The target is the sulfur carrier protein ThiS: MRIQLNGEPYELPDGQNVAHLLERLELVGRRVAVELNLDIVPRSQHAATALKDGDQVEVVHAIGGG

The starting binder is an antibody Fv: VH: EVQLVQSGAEVKKPGSSVKVSCKASGGIFLDLNLSWVRQAPGQGLEWMGGIDVKDGETNYAQKFQGRVTITADESTSTAYMELSSLRSEDTAVYYCARLSDEDPYMMDSWGQGTLVTVSS VL: NFMLTQPHSVSESPGKTVTISCTRSSGGGRFKAIYWYQQRPGSAPTTVIYRKDVRFSGVPDRFSGSIDSSSNSASLTISGLKTEDEADYYCQSIDSSVRSIVFGGGTKLTVL

Computed backbone of the complex, before any changes:
């Protein structure tokens, strides 16, 4: 499937979720905010939130620090 | 549920520094993402900066860059905000607040506030 | 760089409904998540609404939040007003370009 990640096209396997995306980006364990189609995906919902073709995703480093 | 308890009110002279403490309990201190927010009398909320306790990384608002230092001490579960070169305009209530792990844009717990009065 | 503009004050009678607006003053870009805080006199702020329309734990269901992308604004609505709702209310968002938290100027709610 093809999504928009931080404004750029990004390809990933069909059926993957937000947690899979963060793993592919090497951001596991990092403090990030994930926005899916202008809505925050809570951290507890990353693994339960499937991605689909055409999704608009923003991954932003957390504000409080690093 | 994290509780944040701050140090008591302070009266300071212009040109000095103040260091406000924020003791955390009810969670894992190394997992905390803490912010400092101030409020001058009769004014709104102003974000100063924050710290990710796990790695000690800080991020400061541009207005305070060079005057503010935020630190954390794991052994006492306490964060600190130090503001130097104090002016009368720095008279305010200073809050520490936790950024939620679930939603890192949300402040979900607030300290009681610390009044710092800067007067000659 | 943007500002969040709120009315300085609003007032309404007990039992009625009030709406507090929060408008992004700089043009362009998508309207991001909005957070709302309540501050009673002499007290620290407490969280009311996060992610535009989700009530924080323990917040009565008479509090609700919404976004109006056509007017680049967010709203906090309080129905069935009670005297204990008299407080200052702040909206908050994020300026990710400079990794900063942005607060609105605050709105004083008076319940007459």
């Amino acid at each position: 499937m093809r999504i928009q990640l931080n404004g750029e096209p990004y390809e990933l396997p069909d059926g993957q979720n937000v947690a899979h995306l963060l793993e592919r980006l090497e951001l596991v364990g990092r403090r990030v905010a994930v926005e899916l189609n202008l809505d925050i995906v809570p951290r507890s919902q990353h693994a339960a939130t499937a991605l689909k073709d055409g999704d608009q995703v923003e991954v932003v480093h957390a504000i409080g620090g690093g | 549920e994290v509780q944040l308890v701050q140090s008591g009110a302070e009266v300071k002279k212009p040109g000095s520094s103040v260091k406000v403490s924020c003791k955390a309990s009810g969670g894992i201190f190394l997992d905390l993402n803490l912010s400092w927010v101030r409020q001058a009398p009769g004014q709104g909320l102003e974000w100063m900066g924050g710290i990710d306790v796990k790695d000690g990384e800080t991020n400061y608002a541009q207005k305070f860059q060079g005057r503010v230092t935020i630190t954390a001490d794991e052994s006492t579960s306490t964060a600190y905000m130090e503001l130097s070169s104090l002016r009368s305009e720095d008279t305010a209530v200073y809050y520490c607040a936790r950024l939620s792990d679930e939603d890192p844009y949300m402040m979900d717990s607030w300290g009681q506030g610390t009044l710092v009065t800067v007067s000659s | 760089n943007f500002m969040l503009t709120q009315p300085h004050s609003v007032s309404e009678s007990p039992g009625k409904t009030v709406t507090i607006s929060c408008t992004r003053s700089s043009g362009g870009g998508r309207f991001k998540a909005i957070y709302w805080y309540q501050q009673r006199p002499g007290s620290a702020p407490t969280t009311v609404i996060y992610r535009k329309d989700v009530r924080f734990s323990g917040v009565p269901d008479r509090f609700s939040g919404s976004i109006d992308s056509s007017s680049n604004s967010a709203s906090l609505t309080i129905s069935g007003l009670k005297t204990e709702d008299e407080a200052d209310y702040y909206c908050q968002s994020i300026d990710s370009s400079v990794r900063s938290i942005v607060f609105g100027g605050g709105t004083k709610l008076t319940v007459l």

The site includes a hydrophobic surface around target A33, L38 and I40, the acidic E35, D39 and E58, the basic R31, a stretch from P42 to S44, and the tail from H61 to G66. Residues are numbered sequentially along each chain, not by an antibody scheme. All structures and binding outcomes here are computed predictions, with no experimental measurement behind them. Each trial is compared with the reference, the best design so far.

## Trial 1

Heavy-chain D31Q + E102M is predicted to bind far worse. In the reference, heavy-chain D31 makes a backbone hydrogen bond to target R31, while heavy-chain E102 hydrogen-bonds to target R43 and S44. Methionine cannot replace glutamate's side-chain bonds, a plausible cost, but the variant has no reliable pose and either mutation could be responsible.

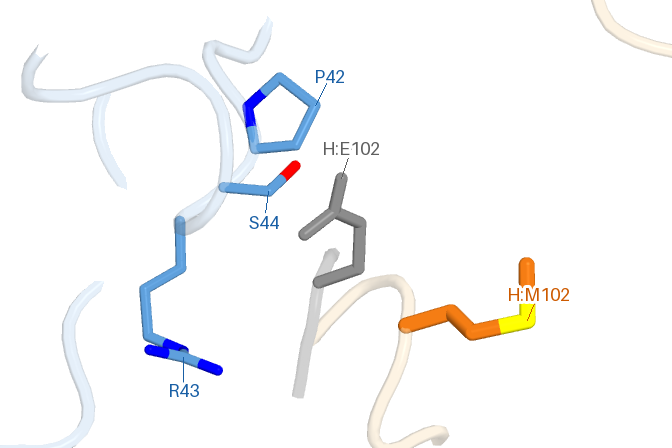
Heavy-chain E102M beside target P42, R43 and S44, with the old side chain gray, the new one orange and the target blue. Dashes in these pictures mark polar contacts in a single prediction; the text goes by what most predictions agree on, which may be fewer bonds.

## Trial 2

Light-chain I101F ranks higher and becomes the reference. Both side chains rest against target I63, so the larger aromatic ring probably fills the space beside this hydrophobic residue more completely.

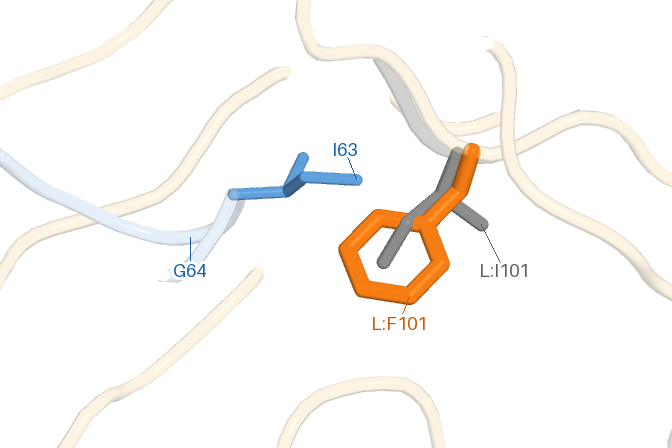
Light-chain I101F with target I63 and G64.

## Trial 3

Heavy-chain E102D + light-chain S100A is predicted to be neutral and is not kept. The shorter aspartate preserves the hydrogen bonds to target R43 and S44, although neighboring heavy-chain D101 trades its salt bridge to R43 for a backbone bond. Light-chain position 100 only grazes target I63 either way.

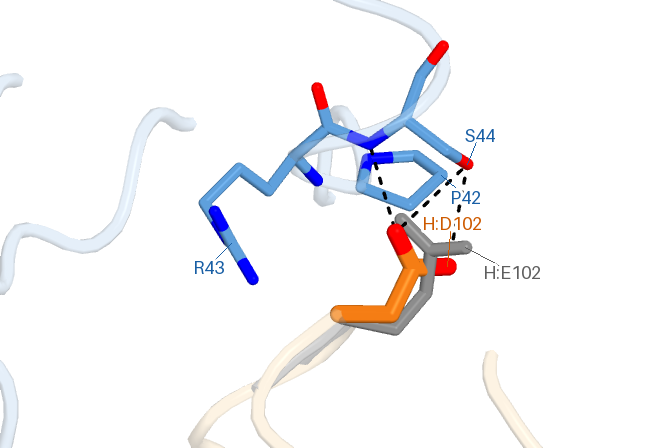
Heavy-chain E102D with target P42, R43 and S44.

## Trial 4

With heavy-chain D55Y + light-chain I94F, predicted affinity is far higher, and both are carried forward. The tyrosine lies against target R30, where aspartate had no stable contact. The phenylalanine meets target A62, whereas isoleucine met I63. The added packing may outweigh a lost salt bridge between heavy-chain D52 and target R31, but the two contributions cannot be separated.

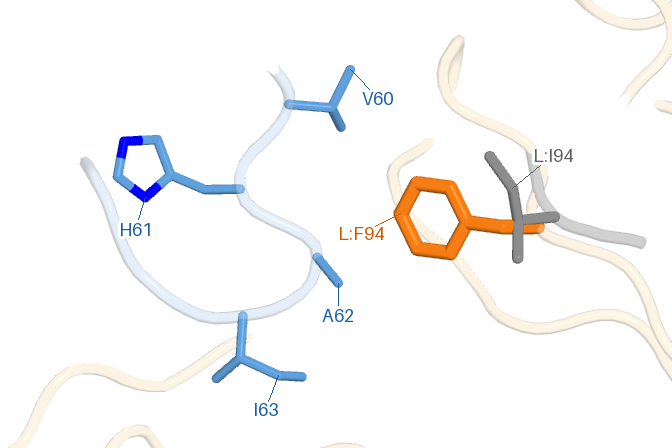
Light-chain I94F beside target V60 through I63.

## Trial 5

Heavy-chain G50V + light-chain R30Y is expected to hurt badly. Valine presses on target I63, which glycine hardly reached, and heavy-chain E57 and N59 lose hydrogen bonds to the target's tail, suggesting that the added bulk displaces it. The tyrosine keeps arginine's contact with target L38 but removes a positive charge near acidic target residues, another possible cost.

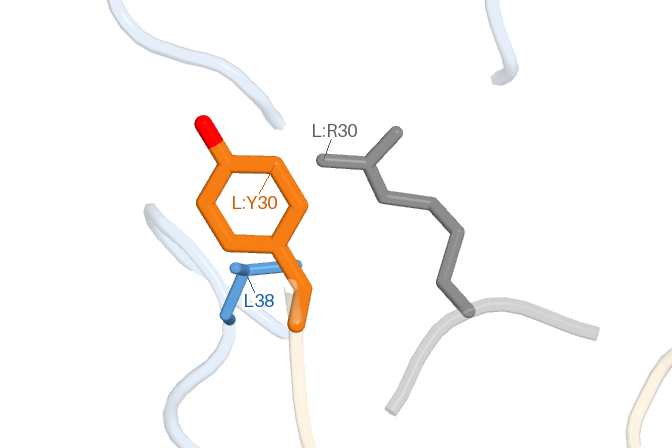
Light-chain R30Y near target L38, with the old binder laid onto the new pose.

## Trial 6

Heavy-chain E102Q ranks about level with the reference, which stays. Glutamine gives up packing against target P42 but retains the hydrogen bonds to R43 and S44. Hydrogen bonding therefore seems to matter more here than negative charge.

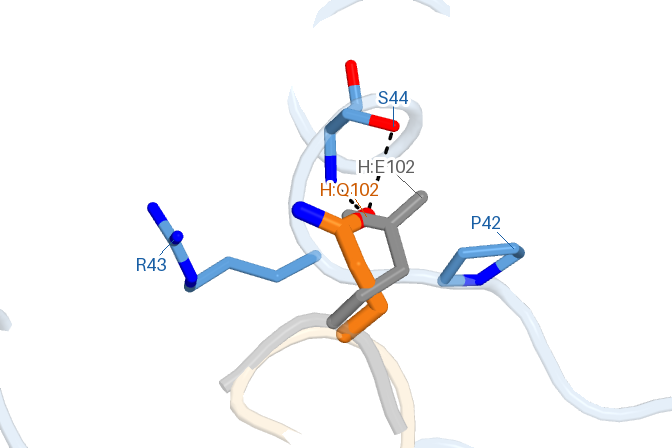
Heavy-chain E102Q with target P42, R43 and S44.

## Trial 7

Heavy-chain Y55Q leaves predicted affinity about the same, and tyrosine is retained. Glutamine also lies against target R30, so this contact apparently needs no aromatic ring.

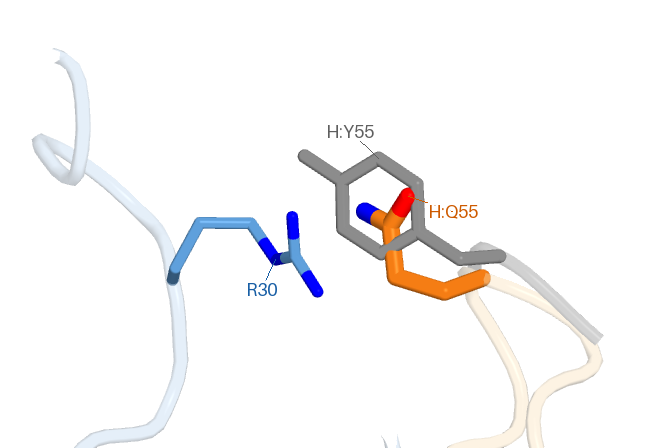
Heavy-chain Y55Q beside target R30.

## Trial 8

Heavy-chain N33W + light-chain K52Y is predicted to be strongly deleterious. Tryptophan contacts target R31 as asparagine did, but may be too bulky, and packing against target V32 and A62 is reduced elsewhere. Tyrosine replaces lysine's salt bridge to target D39 with a hydrogen bond. Crowding, lost charge pairing or both could explain the fall.

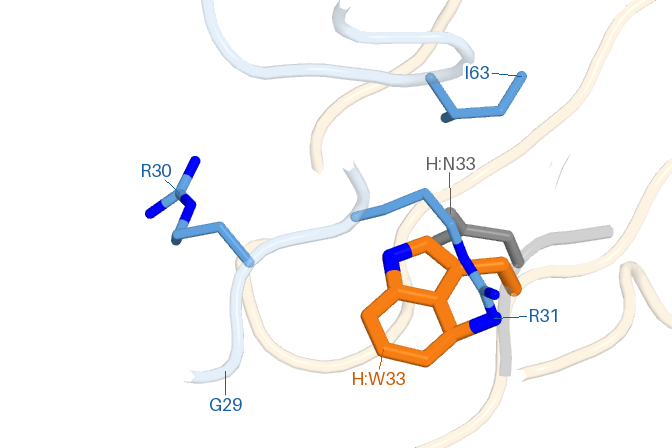
Heavy-chain N33W among target G29, R30, R31 and I63.

## Trial 9

Heavy-chain S35G + R98Q is expected to make little difference and is set aside. The serine only brushed target I63, the arginine sat near the like-charged target R31, and neither replacement makes a lasting contact. Removing that apparent repulsion brings no net gain in this pair.

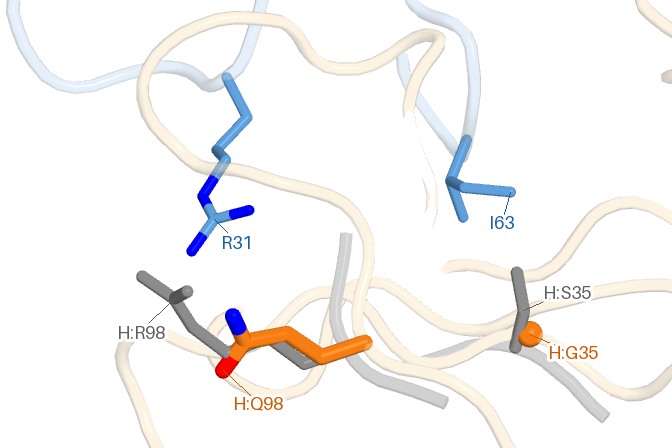
Heavy-chain S35G + R98Q with target R31 and I63.

## Trial 10

Heavy-chain N33L + E102D ranks about the same, so the reference stands. Leucine takes over asparagine's packing against target R31. Aspartate again holds target R43 and S44, while heavy-chain D101 loses its packing and salt bridge with R43.

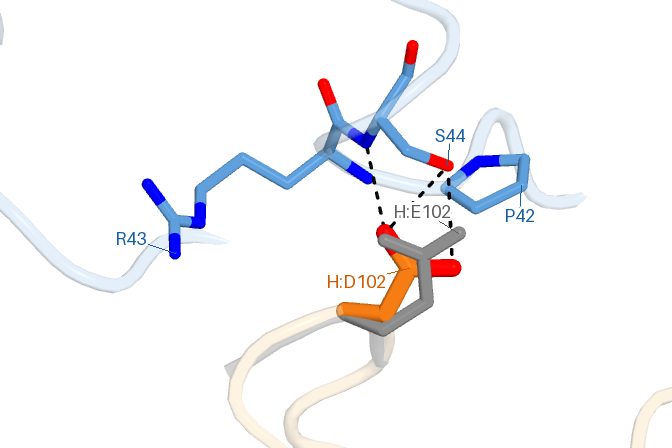
Heavy-chain E102D alongside target P42, R43 and S44.

## Trial 11

Light-chain R99P is predicted to be neutral and is not adopted. Arginine's hydrogen bonds to the backbone of target H61 and G64 disappear, and proline makes no steady contact. Those bonds may be worth little, or new packing between light-chain S96 and target V60 may compensate.

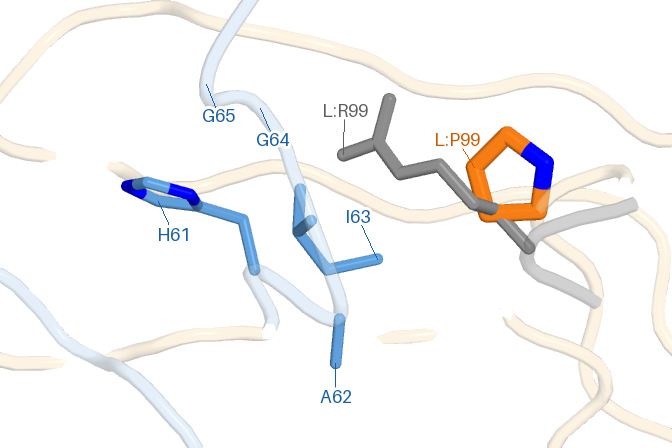
Light-chain R99P beside target H61 through G65.

## Trial 12

Heavy-chain G50Y + light-chain R99M ranks far lower. Methionine swaps arginine's hydrogen bonds for packing against target V60 and I63. Tyrosine pushes against target I63 and G64, and heavy-chain E57 loses its hold on G64 and G65. Since the arginine was dispensable in trial 11, crowding at heavy-chain position 50 is the likelier cause, echoing trial 5.

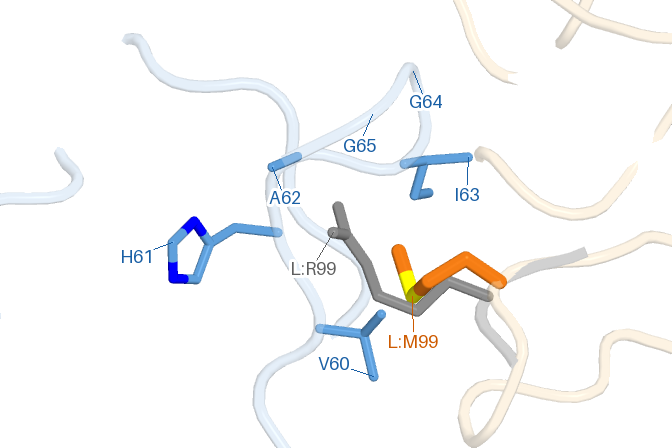
Light-chain R99M with target V60 through G65.

## Trial 13

Heavy-chain N33L + M106L is predicted to bind better, giving a new reference. Heavy-chain L33 keeps the contact with target R31, and position 106 has no steady target contact before or after. Elsewhere, light-chain K32 gains a salt bridge to target E58 and light-chain F94 reaches target V60, while heavy-chain D101 loses target R43. The direct contacts do not explain the gain. N33L was part of a neutral pair in trial 10, so M106L may help shape the loop, alone or together with it.

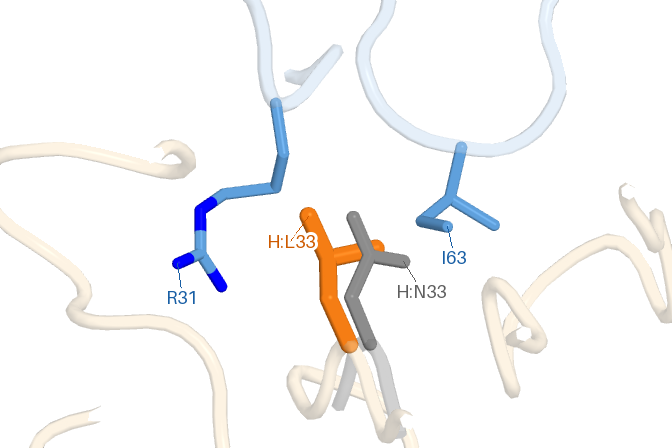
Heavy-chain N33L with target R31 and I63.

## Trial 14

Heavy-chain Y55R + light-chain R30K hardly changes predicted affinity and is not kept. The new arginine still lies against target R30, despite their like charges. The lysine loses the old arginine's packing with target L38 and salt bridge to E58, suggesting that these contacts are not essential.

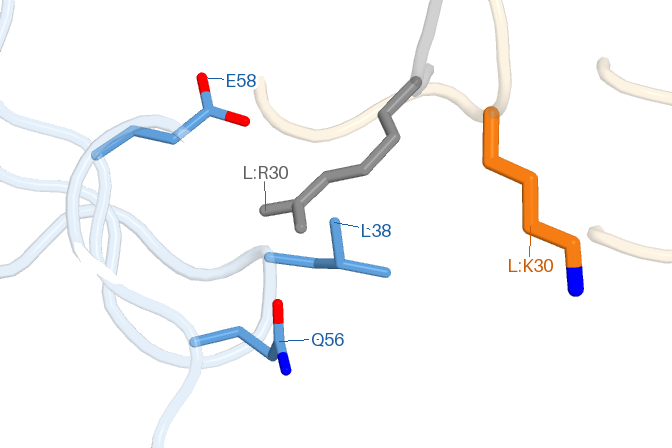
Light-chain R30K with target L38, Q56 and E58.

## Trial 15

Light-chain K32F + R99I ranks alongside the reference without replacing it. Phenylalanine loses lysine's salt bridges to target E35 and E58 but packs against E35 and L38, perhaps an even exchange. Isoleucine merely skims target H61 and A62, again suggesting that arginine's bonds to the tail are expendable.

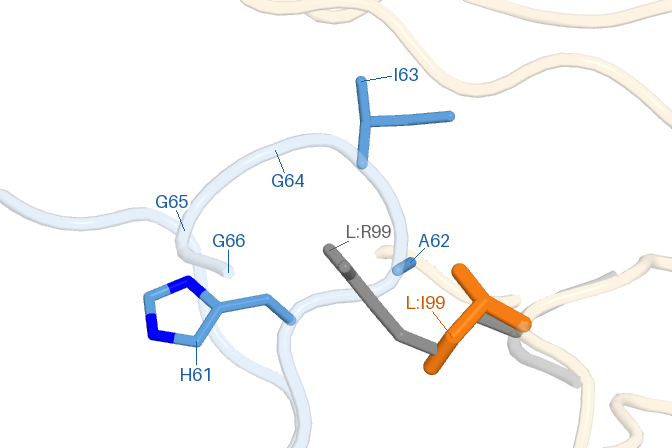
Light-chain R99I beside target H61 through G66.

## Trial 16

Light-chain R99T + F101I is predicted to bind worse. Threonine drops the hydrogen bonds to the target's tail, and isoleucine loses phenylalanine's packing against target A62. Position 99 has tolerated other replacements, and trial 2 isolated the benefit of F101, so losing the ring is the probable cause.

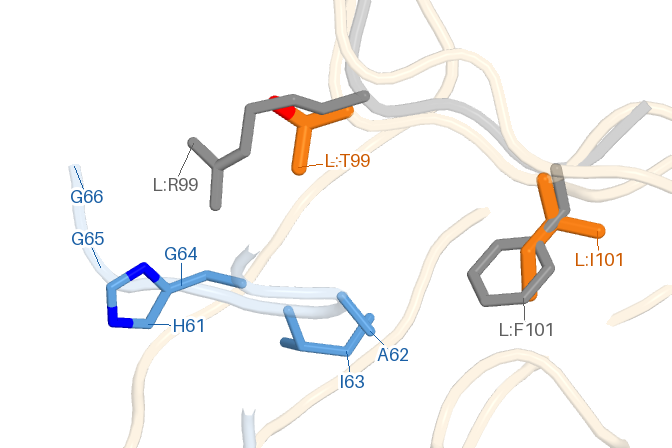
Light-chain R99T + F101I with target H61 through G66.

## What the predictions favor

The best design comes from trial 13 and ranks far above the start. It carries heavy-chain N33L + D55Y + M106L and light-chain I94F + I101F.

Its sequence is: VH: EVQLVQSGAEVKKPGSSVKVSCKASGGIFLDLLLSWVRQAPGQGLEWMGGIDVKYGETNYAQKFQGRVTITADESTSTAYMELSSLRSEDTAVYYCARLSDEDPYLMDSWGQGTLVTVSS VL: NFMLTQPHSVSESPGKTVTISCTRSSGGGRFKAIYWYQQRPGSAPTTVIYRKDVRFSGVPDRFSGSIDSSSNSASLTISGLKTEDEADYYCQSFDSSVRSFVFGGGTKLTVL

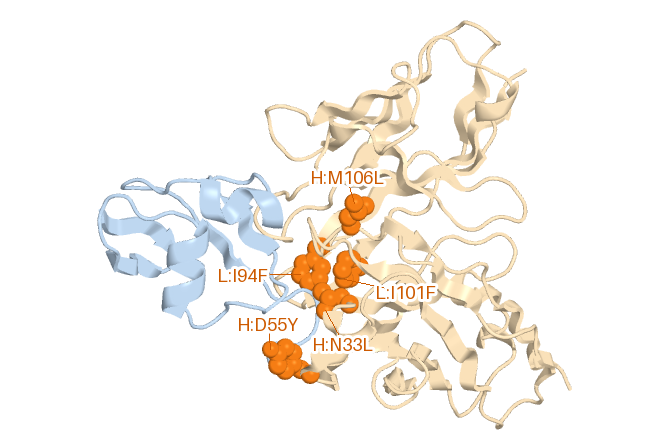
The final complex, with the target pale blue, the binder pale orange and side chains that differ from the start as orange spheres.

The predictions favor aromatic packing against target V60 to I63. The clearest case is light-chain F101, while the neighboring F94 arrives as half of a strongly beneficial pair. Heavy-chain E57 and N59 hydrogen-bond to the tail, and heavy-chain P104 and Y105 cover the surface around target A33, though none of these four is varied.

At target R43 and S44, heavy-chain position 102 suits a hydrogen-bonding side chain, whether glutamate, aspartate or glutamine. Heavy-chain position 55 accepts tyrosine, glutamine or arginine, all long enough to reach target R30. Beside target R31, heavy-chain position 33 accommodates a mid-sized leucine or asparagine. Light-chain position 99 is permissive.

The predictions argue for keeping glycine at heavy-chain position 50 and lysine at light-chain position 52, opposite target D39, and for avoiding heavy-chain W33 and M102. These cautions all come from paired mutations, so their partners, notably heavy-chain D31Q and light-chain R30Y, also remain suspect.